# Mutating a minibinder against a BrnT family toxin

A methionine on one strand of this bacterial BrnT family toxin lies against three side chains of a 69-residue minibinder: two phenylalanines and a leucine. All structures and binding effects described here come from evaluating computer-built complexes, and none is measured.

Target sequence: MKLDGFEWDDGNWPKCAKHSVSKAEIEFVLMHTPMVMPDRSPVTQEARFNAVGVTEQGRHLFVVFTLRPRGEGMRLRPISARYMHEKEIKRYEQ

Starting binder: QLPKFVFLDFRDPNAPLILKLLERMGARARGEPPPPLSPEEEARLRAYFASPEFQRQRRRLESLYDSLQ

The predicted pose of the binder on its target:
Amino acid sequence: MKLDGFEWDDGNWPKCAKHSVSKAEIEFVLMHTPMVMPDRSPVTQEARFNAVGVTEQGRHLFVVFTLRPRGEGMRLRPISARYMHEKEIKRYEQ
Amino acid sequence: QLPKFVFLDFRDPNAPLILKLLERMGARARGEPPPPLSPEEEARLRAYFASPEFQRQRRRLESLYDSLQ
Repeated sequence: MKLDGFEWDDGNWPKCAKHSVSKAEIEFVLMHTPMVMPDRSPVTQEARFNAVGVTEQGRHLFVVFTLRPRGEGMRLRPISARYMHEKEIKRYEQ
Repeated sequence: QLPKFVFLDFRDPNAPLILKLLERMGARARGEPPPPLSPEEEARLRAYFASPEFQRQRRRLESLYDSLQ
């Protein structure tokens, strides 16, 4: 399995981002060793994952994403992204 | 016992196995049968979680949080 990039279209961009989170920030966090865990029991058949990481500017970002097959590889499809509050960060680092 | 999270580096040769572990964790949270792991895959995961790289990444995130206090 090989990462082939990101999947962006009108179905997820710009609606996945909150409070001016940029596409570049989402991609940076996902490509720089984020902490990842499974999403809670989603209603959909598609597995979702929660990612936590830090932007180049030092802000913590919470990203929900899915994996989308493409040929023999796959792409990351961001579903939602937001900046994290300090108390949330503390819970993830326990 | 399974960890609550992993650190995903897509350039790591273990990345496909880490993604499979994430799928397993999701399936159990939904009450579904998890995709099976071979004995070789289990050994690779044990080595990953015992590795200095995993511990360094855990400390990286903890240290960043502590600096924001």

That methionine is target M35, and its partners are binder F5, F7 and L61. The binder's opening loop forms backbone hydrogen bonds from V6 to target V36 and from L8 to target P34, while helix 1 rests L22 on target V36, M37 and F49. Every mutation is made in the binder, on the current lead, which at first is the starting design.

## The opening loop and flanking helices

Is binding gained or reduced with K4R?

Prediction: Neither; it's essentially unchanged. Loop residue K4 grazes target M37, and arginine only brushes M37 and P38. The pose shifts, bringing binder R60 to the backbone of target Y92 and binder L68 onto target F62, without net benefit. The mutation is not kept.

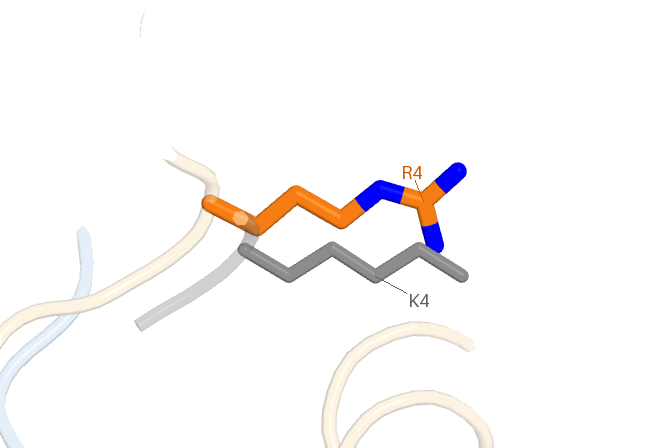
K4R has no target residue near enough to draw; close-ups show old side chains in gray, new ones in orange and target residues in blue. These views use one predicted model apiece and draw its polar contacts as dashes; the discussion ignores those that don't recur across predictions.

Could A29G with E62L give the binder a tighter hold on the target?

Prediction: No, the modelled hold stays similar. Position 29 in helix 1 and position 62 in helix 3 lack steady target contacts before and after. Binder F5 leaves target M37, and the starting design remains the current lead.

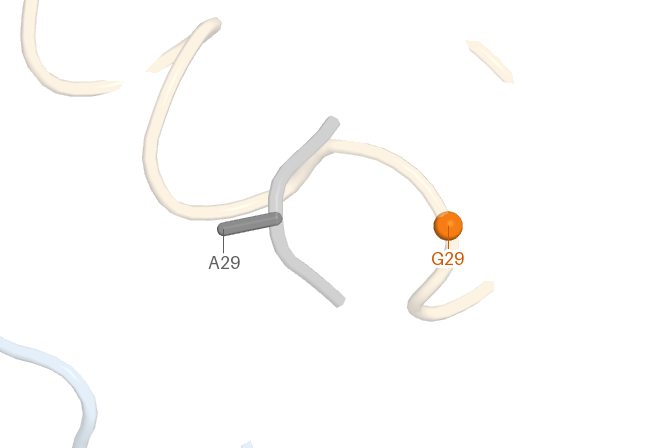
A29G, with the old binder overlaid on the new pose and no target residue in drawing range.

How's binding affected by R30Y?

Prediction: It isn't, really. Arginine and tyrosine both reach from helix 1 to target P42, so either side chain seems able to cover the proline ring. R30 stays.

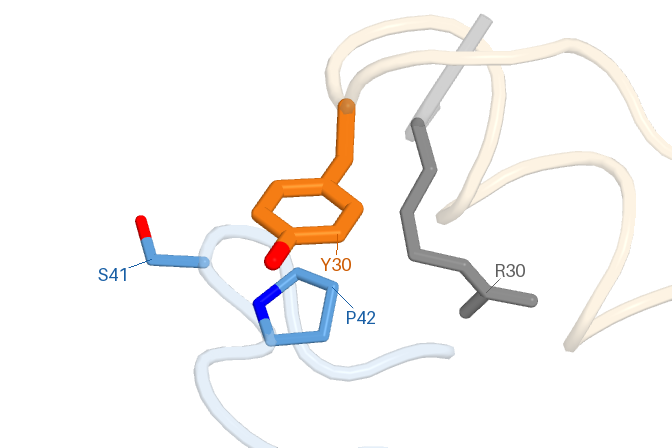
R30Y beside target S41 and P42.

Is binding gained or reduced with V6L and E62Y?

Prediction: Neither. Loop position 6 keeps its hydrogen bond to target V36, plausibly because that bond uses only backbone atoms, and position 62 still has no regular partner. In a shifted pose, binder R11 bonds to the backbone of target M31 and binder L19 meets target F65. Both mutations are set aside.

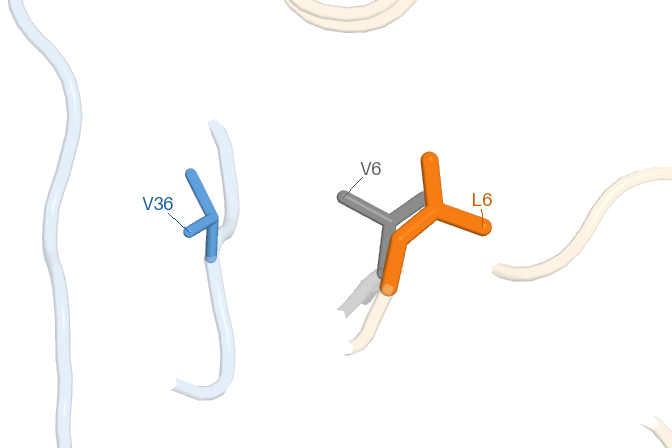
V6L next to target V36.

Could A29F with L61R tighten the binder's hold?

Prediction: Yes, a tighter hold is expected. In helix 1, F29 reaches target R40, where alanine had no lasting contact; an aromatic ring can lie favorably along an arginine. In helix 3, R61 gives up leucine's contact with target M35, and binder F5 also leaves target M37. The ring is a tempting explanation, but neither mutation is tested alone. This mutant becomes the current lead, carrying both forward.

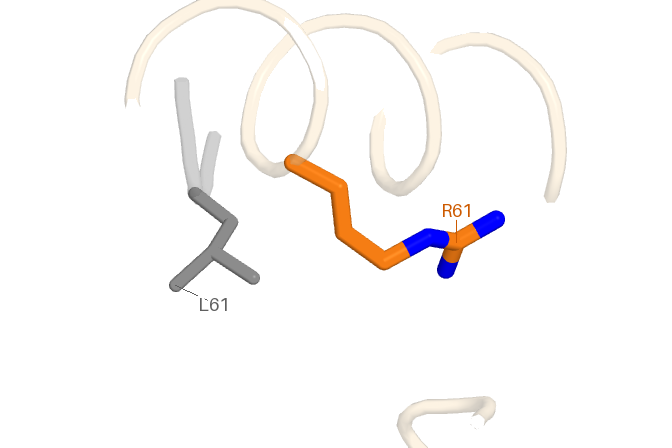
L61R, with the old binder superimposed on the new pose and no target residue close enough to show.

How's binding affected by L68S?

Prediction: Hardly at all. Neither leucine nor serine at this end of helix 3 holds a steady contact, so there is probably little packing to lose. Binder R61 gains a hydrogen bond to the backbone of target T33, but the current lead stands.

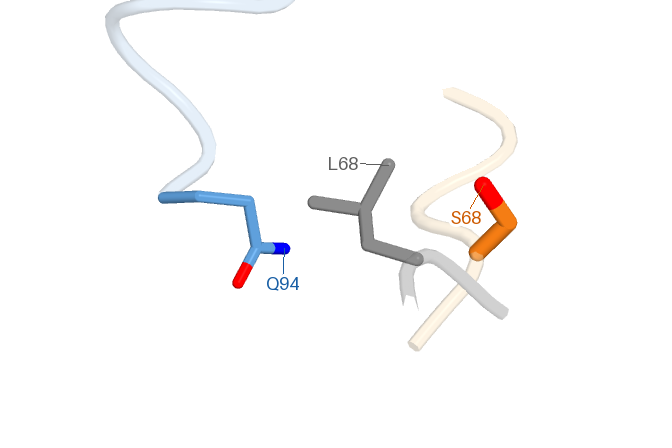
L68S with target Q94.

Is binding gained or reduced with F7I and F10Y?

Prediction: Neither; it's about the same. In the loop, I7 retains target M35 and adds T33. Binder F10 lies among target L3, L30, P34, V36, F65 and L76, whereas tyrosine touches L3, M31 and L76 and bonds to the backbone of target G5. Binder L8, A15 and P16 also pick up packing. Gains may offset losses, and the pair is not kept.

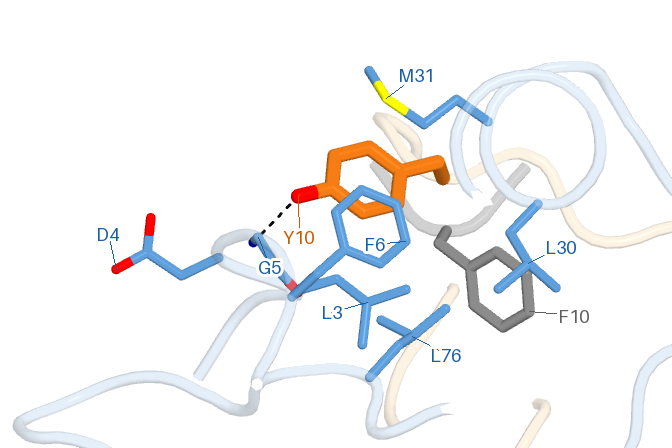
F10Y among target residues including L3, G5, L30, M31 and L76.

## The faces of helices 1 and 3

Could L22E give the binder a tighter hold?

Prediction: No, a looser hold is computed. From helix 1, L22 covers target V36, M37, P38 and F49, while glutamate keeps only P38 and F49. Placing a charge against this nonpolar patch probably costs favorable interactions with water as well as packing. A new contact between binder L68 and target I89 does not compensate, and L22 stays.

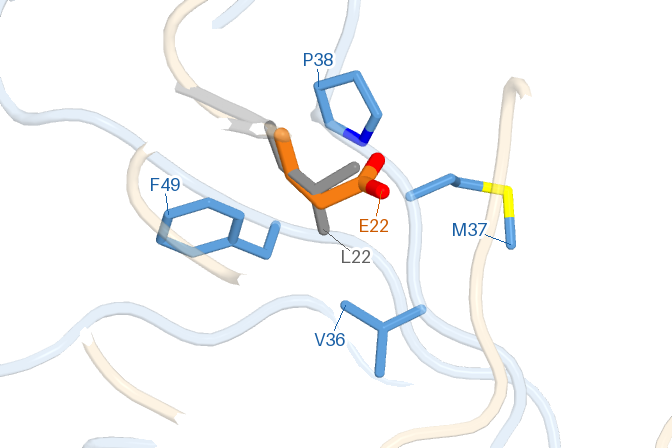
L22E against target V36, M37, P38 and F49.

How's binding affected by L64K?

Prediction: Not appreciably. In this lead, L64 of helix 3 has no consistent partner, and lysine merely skims target E93 and Q94. Opposite charges are close, but no salt bridge appears. Leucine is retained.

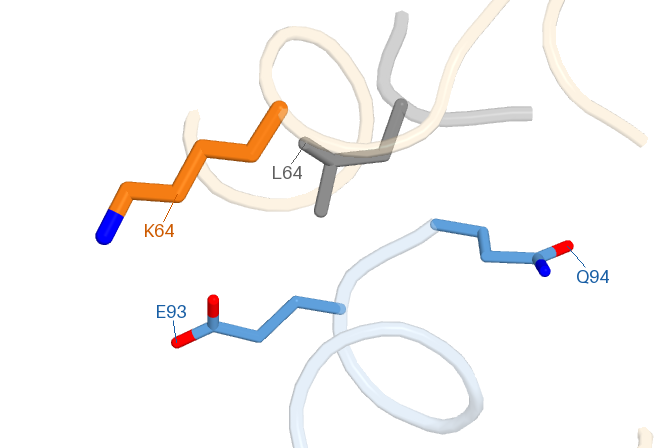
L64K near target E93 and Q94.

## Along the target's methionine strand

Is binding gained or reduced with L8S and F29D?

Prediction: Reduced. Loop position 8 loses its backbone hydrogen bond to target P34, with serine only grazing target T33. In helix 1, aspartate loses the ring's contact with target R40 despite their opposite charges, and the pose shifts. Either mutation could be responsible, and both are dropped.

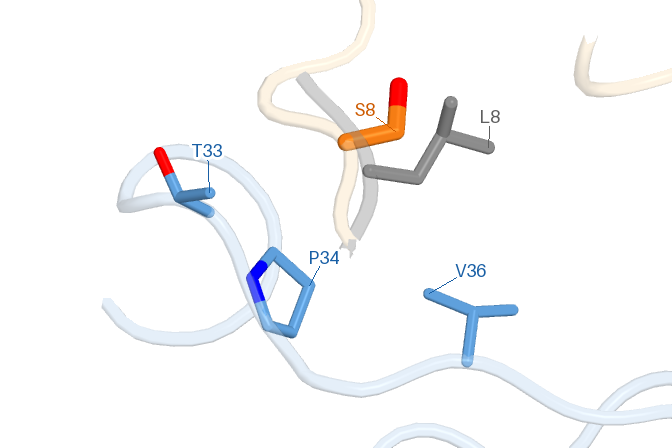
L8S with target T33, P34 and V36.

Could L8F give the binder a firmer grip?

Prediction: No, the expected grip is far looser. The backbone bond to target P34 survives and binder F5 regains target M37, so the contacts alone do not explain the loss. The pose does shift, suggesting that the ring is hard to accommodate. The current lead stands.

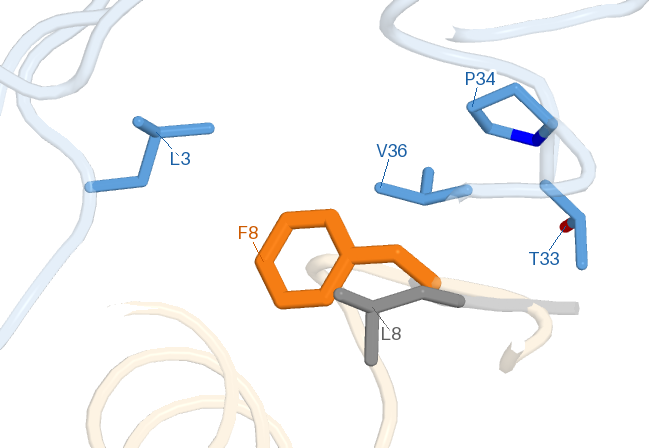
L8F among target L3, T33, P34 and V36.

How's binding affected by M25R?

Prediction: It isn't, really. M25 in helix 1 just reaches target P38, and arginine rests on it more fully, presumably through its hydrocarbon stem. Binder R61 also meets target T33, but the mutant is not adopted.

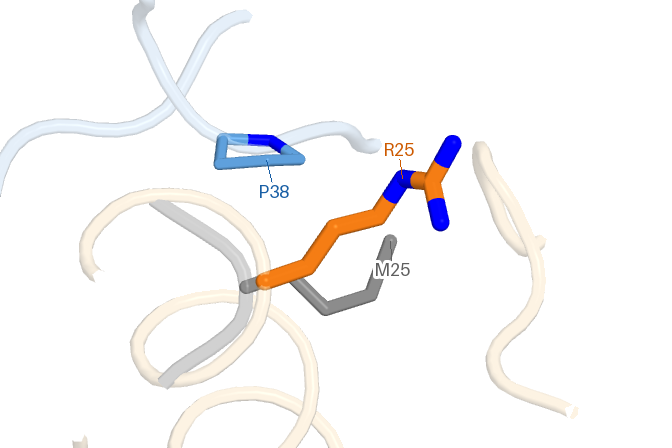
M25R beside target P38.

Is binding gained or reduced with F7Y?

Prediction: Neither. Both rings lie on target M35 from the binder's loop, and the added hydroxyl finds no hydrogen-bond partner on the target. F7 stays.

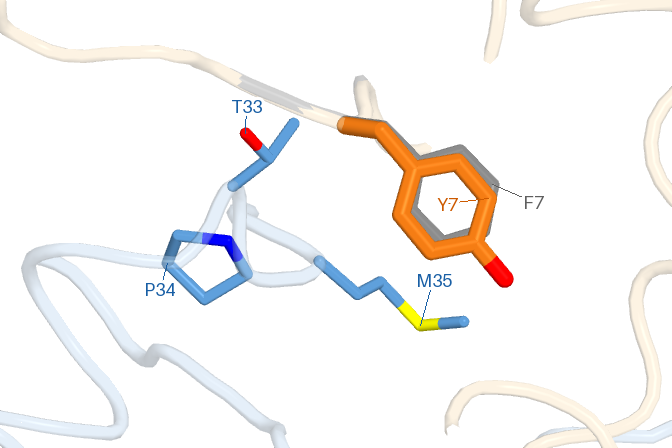
F7Y alongside target T33, P34 and M35.

Could K4Q tighten the hold on the target?

Prediction: No, the modelled hold stays similar. Lysine and glutamine both make only glancing contact with target M37 and P38. Together with K4R, this suggests that charge matters little at this loop position. K4 remains.

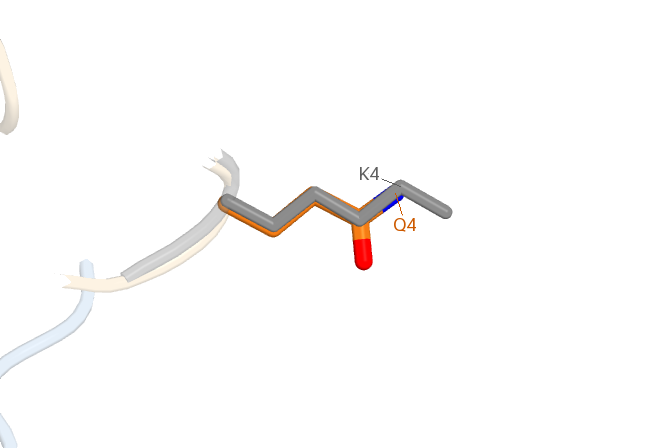
K4Q, with no target residue near enough to appear.

How's binding affected by L8V with L68A?

Prediction: Very little. V8 preserves the loop's backbone bond to target P34 and adds packing against target V36, while binder L19 gains target F65. Position 68 stays unengaged. Valine appears tolerated, at least in this pairing, but neither mutation is carried forward.

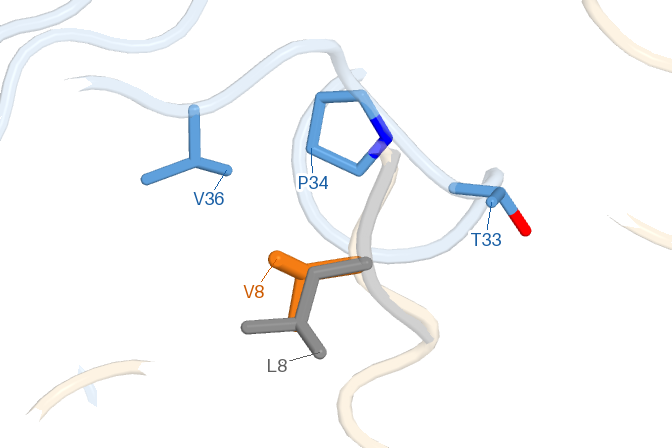
L8V beside target T33, P34 and V36.

Is binding gained or reduced with L8N?

Prediction: Greatly reduced. Leucine's backbone bonds to target P34, but the asparagine mutant yields no reliable model of the complex, so its contacts cannot be read. One possibility is that a polar amide is poorly suited to the neighborhood of nonpolar target P34 and V36. The mutation is discarded.

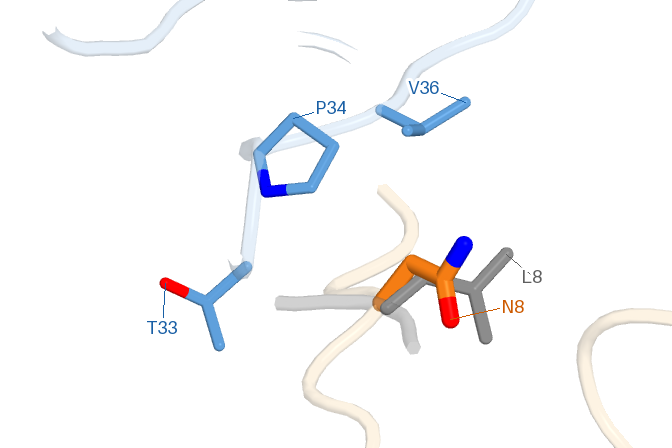
L8N with target T33, P34 and V36.

Could L8A give the binder a tighter hold?

Prediction: Yes, a far tighter hold is computed. Alanine keeps the backbone bond to target P34, and the contact changes occur elsewhere. Binder F5 regains target M37, binder F29 adds target D39, and binder L19 trades target L67 for L3.

A small nonpolar side chain may let the loop settle against the target. That would fit the tolerance of leucine and valine and the poor results with bulky phenylalanine and polar asparagine. Serine fits too, though F29D clouds that comparison. This mutant becomes the current lead.

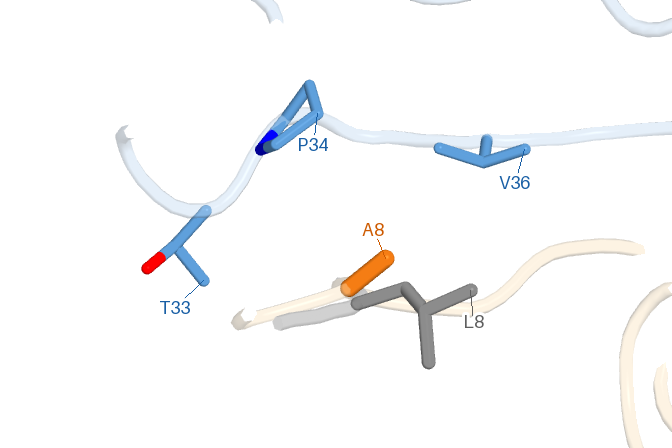
L8A with target T33, P34 and V36.

## Helix contacts beyond the strand

How's binding affected by L19V?

Prediction: Negatively. From helix 1, L19 spans target M1, L3 and M74, whereas valine touches only M74. The shorter side chain probably cannot bridge this hydrophobic patch, and valine also suits helices less well. Binder F10 gains target F65 without making up the loss, so L19 stays.

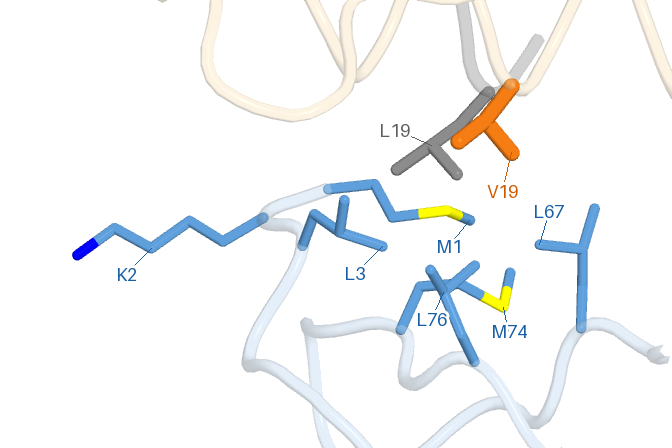
L19V among target M1, K2, L3, L67, M74 and L76.

Is binding gained or reduced with L64F?

Prediction: Gained. Unlike in the lead used for L64K, L64 now sits against target M35, M84, E88, R91 and Y92. Phenylalanine loses E88, keeps the others and reaches target V52, suggesting that the ring fills this largely nonpolar site better. Also in helix 3, R60 forms a salt bridge with target E93, and R61 hydrogen-bonds to target Y92. The mutation is kept.

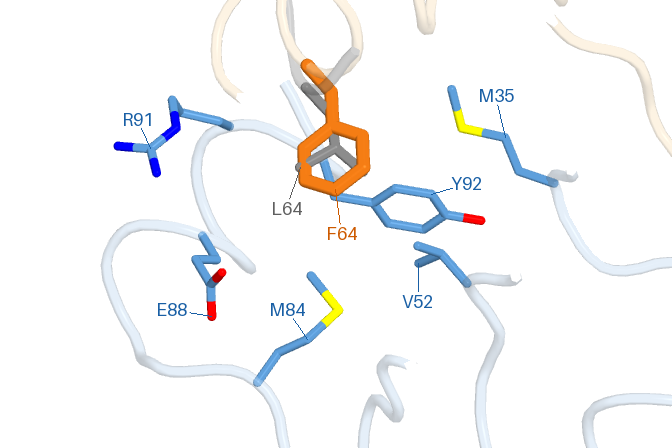
L64F among target M35, V52, M84, E88, R91 and Y92.

## The whole interface

The best design overall carries L8A, A29F, L61R and L64F. It is predicted to bind far better than the starting design, and its interface is modelled with confidence.

Final binder: QLPKFVFADFRDPNAPLILKLLERMGARFRGEPPPPLSPEEEARLRAYFASPEFQRQRRRRESFYDSLQ

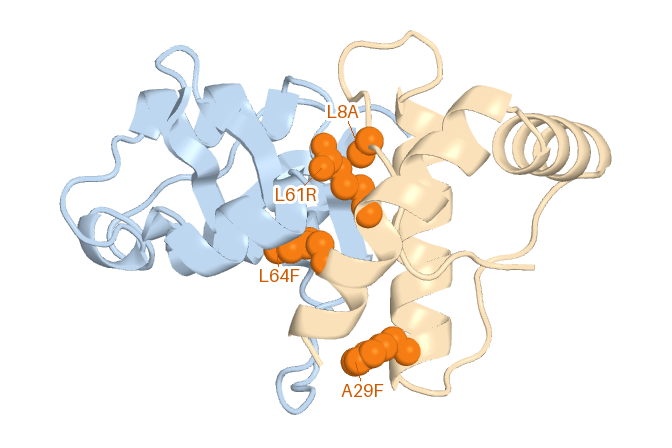
The final complex, with the target in pale blue, the binder in pale orange and side chains that differ from the start as orange spheres.

The predictions favor a binder loop that pairs its backbone with target P34 and V36, through positions 8 and 6. Position 8 is the most sensitive one tested: alanine does best, while phenylalanine and asparagine are the residues to avoid. Around it, hydrophobic binder F5 and F7 cover target M35, and F10 lies against target L3, M31 and L76.

In helix 1, the models favor leucine at 19, reaching target L3 and M74, and at 22, covering target V36 and F49. Shortening the first to valine or charging the second with glutamate weakens predicted binding. Binder F29 lies along target P38 to R40 and binder R61 bonds to target Y92, though their benefit is shown only as a pair. In helix 3, phenylalanine is favored at 64, among target M35, V52, M84, R91 and Y92.

The mutations tried at binder positions 4, 25, 30, 62 and 68 change little. What the predictions reward is a well-seated loop backbone flanked by nonpolar side chains sized to their patches, with charges kept toward the rim.